# Antibody contacts on a charged helical face of a FaeA-like protein

The site on this FaeA-like protein from Erwiniaceae posed a mixed chemical problem. Aliphatic side chains lay among lysines and acidic residues on its helices, while a nearby glycine-containing loop offered mostly backbone. An antibody Fv had to cover the nonpolar surface without stranding the polar groups around it.

Target sequence: MRDNCIKNAKRKISVDKVIRAINEFFEESGSNNASSISASTRDIANRSELSIYNARHILIKLEQEGVITSFKKENSKSLYWNKTGAFKG

Starting Fv: VH: QVQLVQSGAEVKKPGSSVKVSCKASGYTLDSYNASWVRQAPGQGLEYLGIIFTVLERTNYNEKFKGRVTITADKSTSTAYMELSSLRSEDTAVYYCARFIVKRGAYEGAMGVWGQGTMVTVSS VL: DVVMTQSPLSLPVTLGQPASISCRSSQSLLHSNGKTYLYWFQQRPGQSPRRLIYEVSNRDSGVPDRFSGSGSGTDFTLKISRVEAEDVGVYYCMQLVNSTYTFGQGTKLEIK

Every structure and outcome described here was computed, and none rests on a binding measurement. Numbering runs sequentially along each chain; antibody residues carry a VH or VL label, and all others belong to the target. Each step was made on the working design, the best variant up to that point.

## CDR-H2 and the neighboring loops

Step 1 introduced VH L55N in CDR-H2, where the leucine had rested against Ile19 and Leu62 and made a backbone hydrogen bond to Glu65. The modelled interface improved, and the variant became the working design. The asparagine lay against Lys12 and Val15 and hydrogen-bonded to Asp16, while VH Glu56 gained a salt bridge to Lys12. These polar pairings probably outweighed the lost hydrophobic contact.

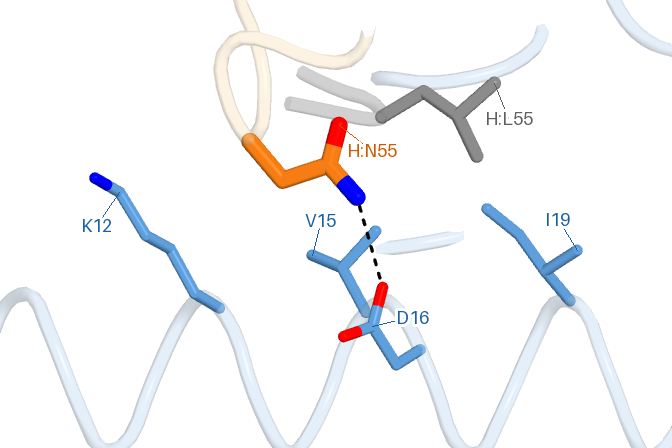
VH L55N near target Lys12, Val15, Asp16 and Ile19, with the old binder laid onto the new pose, the old side chain gray, the new one orange and target residues blue. Only one of the repeated predictions is pictured each time, with dashes for its possible hydrogen bonds; the text counts only contacts that most of the models share.

Step 2 combined VH N33Y + VL S32V. The CDR-H1 asparagine had hydrogen-bonded to the Glu65 backbone, whereas the CDR-L1 serine had no steady partner. The variant was far inferior by the score. It could not be placed confidently on the target; a bulky ring may have disrupted the short polar contact, although neither mutation was tested alone.

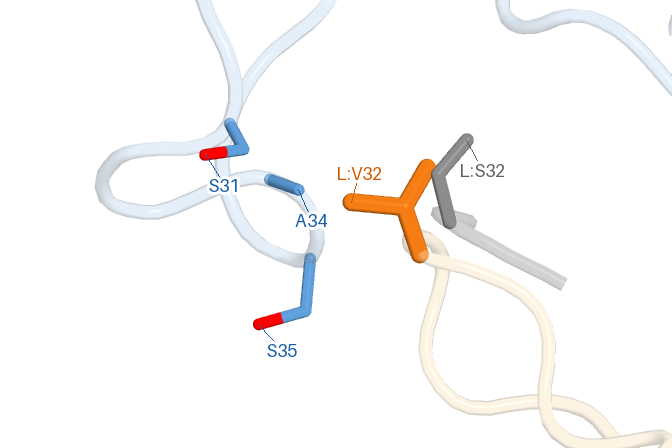
VL S32V near target Ser31, Ala34 and Ser35, with the variant laid onto the earlier pose.

Step 3 made VH N55L + VH F99Y. The asparagine had contacted Lys12, Val15 and Asp16, and the CDR-H3 phenylalanine had covered Gly66. This pair underperformed in silico. The leucine returned to Ile19, Leu62 and Glu65 and also touched Val67, while the tyrosine met Gly66 and Ala86. Undoing the first step could account for the decline, leaving the tyrosine's own effect unclear.

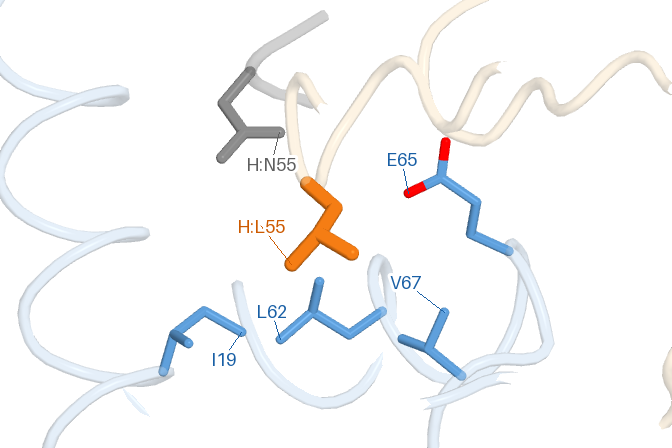
VH N55L with target Ile19, Leu62, Glu65 and Val67, the old binder overlaid on the new pose.

## Around target Lys61 to Glu65 and the Gly85 loop

Step 4 paired VH S31A + VL Y37V. The serine had sat against Lys61 and Glu65, and the CDR-L1 tyrosine against Thr84 and Gly85. The result was expected to be a much weaker binder. No reliable pose emerged. Trimming side chains at two separate patches plausibly removed too much support.

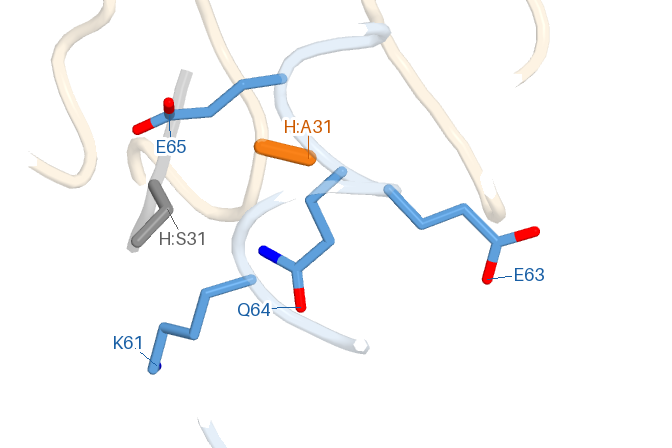
VH S31A beside target Lys61, Glu63, Gln64 and Glu65, with the variant placed on the earlier pose.

Step 5 tested VH V101S alone, replacing a CDR-H3 valine that had leaned on Glu63 and Gln64. The modelled interface deteriorated. Yet the serine hydrogen-bonded to the Glu63 backbone, VH Arg103 reached Glu63, and backbone bonds joined VH Gly104 to Ser70 and VL Ser32 to Ser35. These gains did not explain the result; perhaps the valine's nonpolar bulk was worth more than bonds that compete with water.

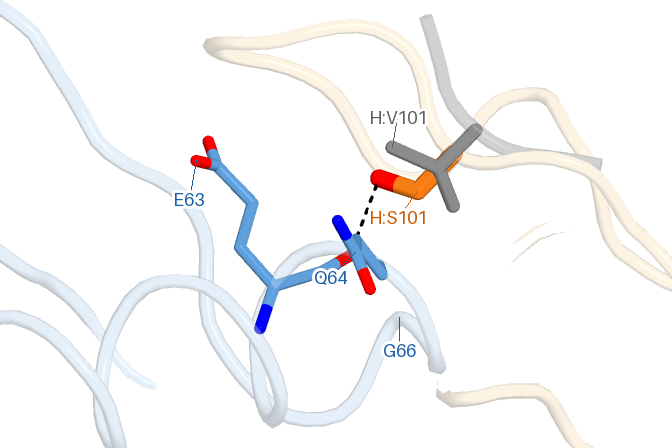
VH V101S with target Glu63, Gln64 and Gly66.

In step 6, VH S31Q + VL S99N replaced the serine beside Lys61 and Glu65 and a CDR-L3 serine bonded to the backbones of Gly85 and Ala86. The pair was predicted to destabilize the complex severely. Its placement was too uncertain to assign contacts, but either larger amide might have crowded a close approach to the target.

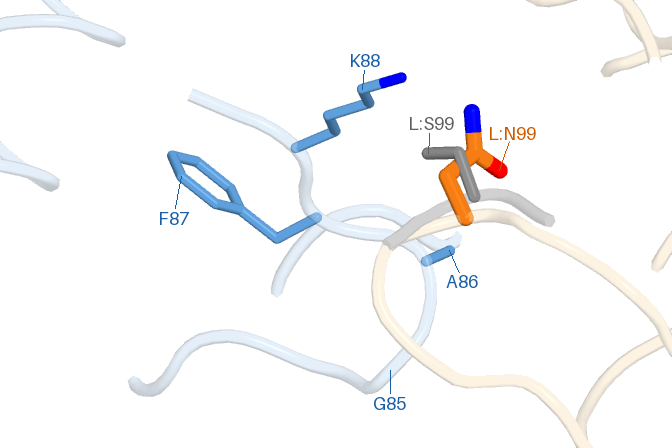
VL S99N with target Gly85, Ala86, Phe87 and Lys88.

Step 7 brought VH S31R + VH R57E, changing the serine at Lys61 and Glu65 along with a CDR-H2 arginine that lay against Ile19. The variant underperformed badly in silico and had no dependable pose. Charge repulsion was a possible cause, since the new arginine would sit near Lys61 and the new glutamate near Glu65.

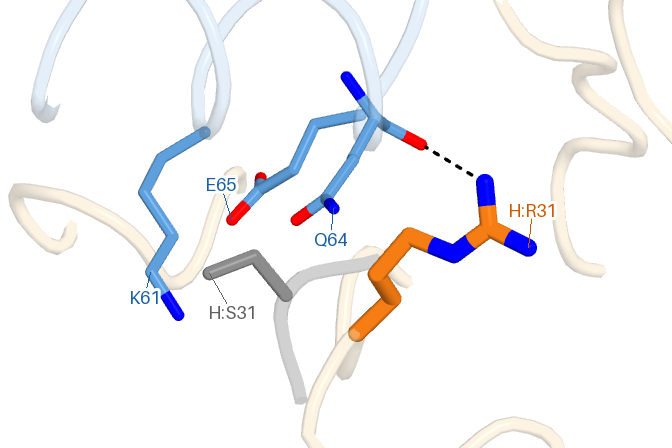
VH S31R with target Lys61, Gln64 and Glu65.

Step 8 applied VH N33I + VH A105I. The asparagine had held the Glu65 backbone, while the CDR-H3 alanine only grazed Glu63 and Thr69. By the score, this variant was greatly inferior, and its binding geometry remained unresolved. An isoleucine side chain cannot replace the asparagine's hydrogen bond, though added bulk in CDR-H3 may also have contributed.

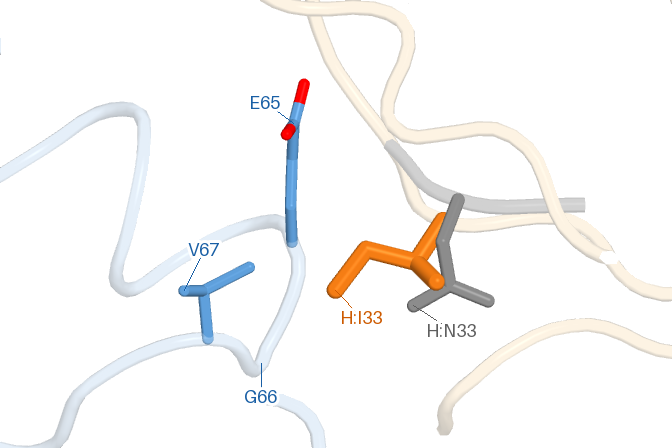
VH N33I near target Glu65, Gly66 and Val67, with the variant superposed on the earlier pose.

## The aliphatic patch beneath CDR-H2

Step 9 made VH V54L + VL V97L. The VH valine had contacted Val15, Lys61 and Glu65, while the VL valine merely brushed Gly85. The modelled interface improved greatly, and both mutations joined VH L55N in the working design. VH Leu54 kept the backbone bond to Glu65 and now reached Leu62 as well as Val15 and Lys61, whereas VL Leu97 remained marginal. Elsewhere, VL Tyr37 gained a hydrogen bond to the Gly85 backbone and VH Asn59 lost one to Lys88. Better filling of the aliphatic patch was a plausible explanation, but the two leucines were never separated.

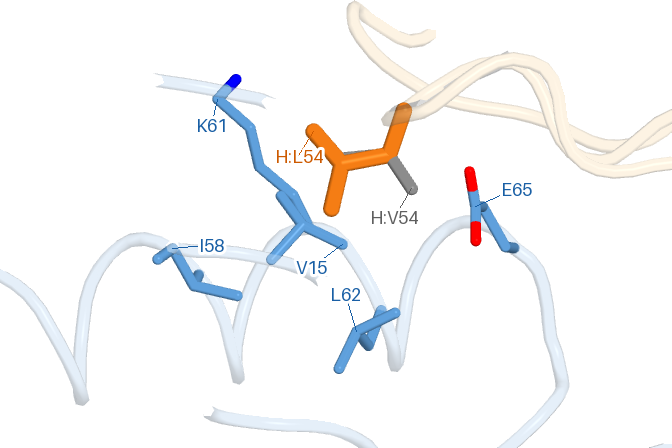
VH V54L among target Val15, Ile58, Lys61, Leu62 and Glu65.

Step 10 combined VH Y32N + VH R57T. The tyrosine had skimmed Gln64 and Glu65, and the arginine by then both covered Ile19 and formed a salt bridge with Glu65. Much weaker binding was predicted. The asparagine still grazed Glu65, but the threonine found no steady partner. VH Leu29 also left Gln64, and VL Tyr37 lost its bond to Gly85. Losing the arginine's reach and charge probably mattered, although the tyrosine may have supported the shape of CDR-H1.

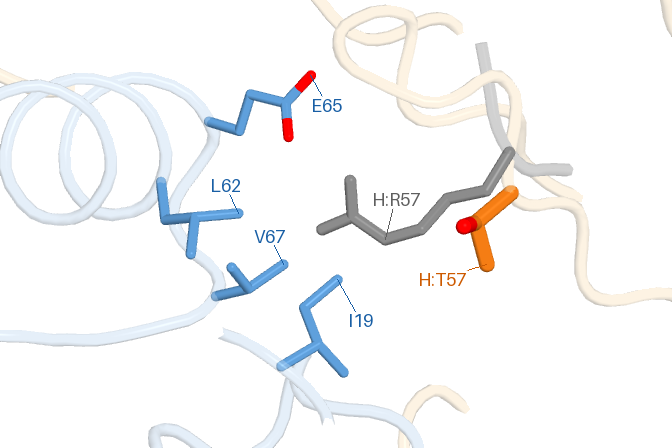
VH R57T with target Ile19, Leu62, Glu65 and Val67.

## CDR-H1 and the aromatic contacts

Step 11 introduced VH N33H + VH Y106N. The asparagine had bonded to the Glu65 backbone, and the CDR-H3 tyrosine had spanned Gly66, Thr69 and Thr84. The variant was inferior by the score. Histidine preserved the hydrogen bond, but VH Asn106 made no lasting contact and VH Phe99 came away from Gly66 and Ala86. This suggested a cost from lost aromatic packing, without clearing the histidine.

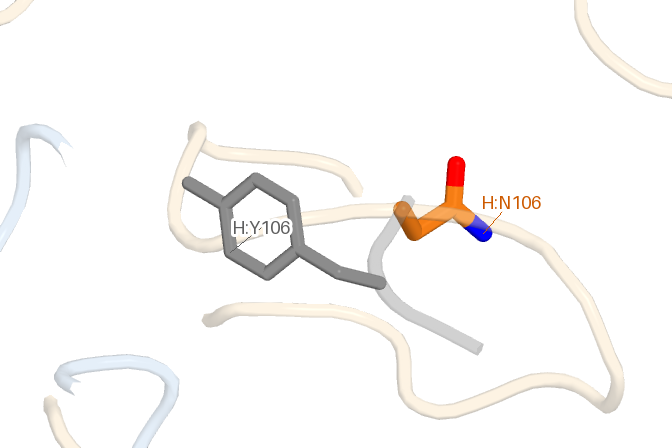
VH Y106N, with the old binder laid onto the new pose and no target residue near enough to draw.

Step 12, VH D30W, replaced the CDR-H1 aspartate that formed a salt bridge with Lys61. The mutation was predicted to destabilize the complex. Tryptophan found no consistent contact, VH Leu29 lost Gln64, and VH Ser31 lost its packing against Lys61. The charge pair therefore seemed to help hold this stretch of loop against the helix.

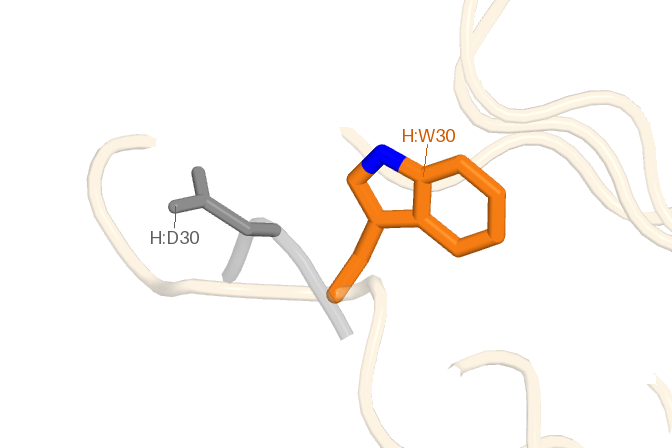
VH D30W, with the old binder overlaid on the new pose and no target residue within drawing range.

Step 13 paired VH Y32G + VH F52I. The tyrosine had lightly touched Gln64 and Glu65, while the CDR-H2 phenylalanine lay over Glu65 and Val67. The variant underperformed by a wide margin in silico, with no trustworthy pose. A more flexible CDR-H1, the loss of a flat packing surface, or both could have been responsible.

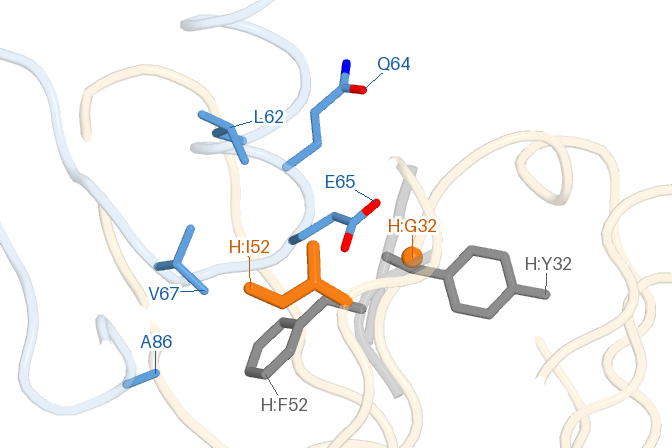
VH Y32G + VH F52I with target Leu62, Gln64, Glu65, Val67 and Ala86.

## VL against target Thr84 to Ala86

Step 14 made VL S99G, removing the side chain of the serine bonded to the Gly85 and Ala86 backbones. The variant was essentially level by the score, and the working design kept its serine. Glycine retained the backbone bond to Gly85, although the Ala86 bond and the bond from VL Tyr37 to Gly85 disappeared. The hydroxyl thus appeared dispensable.

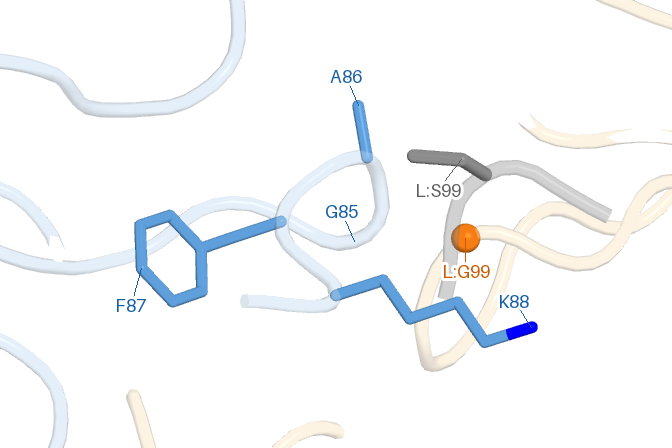
VL S99G with target Gly85, Ala86, Phe87 and Lys88.

Step 15 combined VL H31N + VL L96E. The CDR-L1 histidine had rested on Thr84, and the CDR-L3 leucine on Gly85 and Ala86. The pair outperformed the working design in silico and was carried forward. The asparagine only grazed Gly85, and the glutamate lay against it. VH Val101 exchanged Gln64 for Gly66, VL Ser99 traded its Ala86 hydrogen bond for packing, and VL Tyr37 lost its bond to Gly85. These contacts did not explain the gain, though added negative charge might have suited a loop flanked by Lys83 and Lys88.

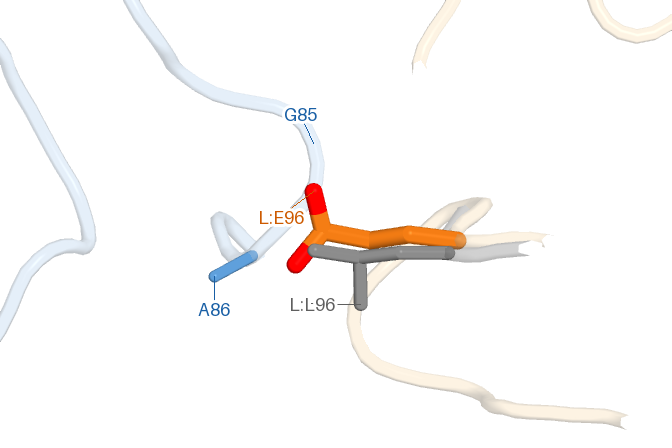
VL L96E with target Gly85 and Ala86.

## The interface as a whole

The best design carried VH V54L + VH L55N + VL H31N + VL L96E + VL V97L. It was far superior to the start by the score, and its interface was predicted with confidence.

Final Fv: VH: QVQLVQSGAEVKKPGSSVKVSCKASGYTLDSYNASWVRQAPGQGLEYLGIIFTLNERTNYNEKFKGRVTITADKSTSTAYMELSSLRSEDTAVYYCARFIVKRGAYEGAMGVWGQGTMVTVSS VL: DVVMTQSPLSLPVTLGQPASISCRSSQSLLNSNGKTYLYWFQQRPGQSPRRLIYEVSNRDSGVPDRFSGSGSGTDFTLKISRVEAEDVGVYYCMQELNSTYTFGQGTKLEIK

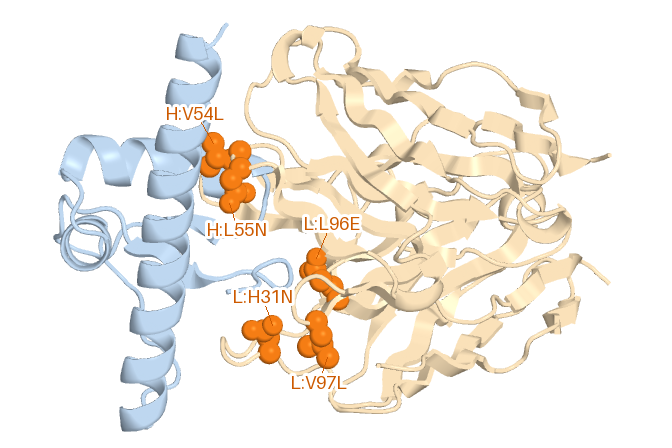
The final complex, with the target pale blue, the binder pale orange and side chains that differ from the start shown as orange spheres.

The predictions favored a binder that surrounded Glu65, with hydrogen bonds from VH Ser31, VH Asn33 and the VH Leu54 backbone, a salt bridge from VH Arg57, and cover from VH Phe52. They favored an acid at VH 30 for Lys61 and a small amide at VH 55 for Asp16, with VH Glu56 pairing with Lys12. Packing came from leucine at VH 54, valine at VH 101, and aromatics at VH 99 and VH 106 over Gly66. The Gly85 loop was held by VL Tyr37 and the backbone of VL 98 and VL 99, and it accommodated an acid at VL 96.

The predictions argued against tryptophan at VH 30 and serine at VH 101. Less certainly, because the evidence came from paired mutations, they disfavored replacing VH Ser31 or VH Arg57, placing tyrosine or isoleucine at VH 33, and removing the rings of VH Phe52, VH Tyr106 or VL Tyr37.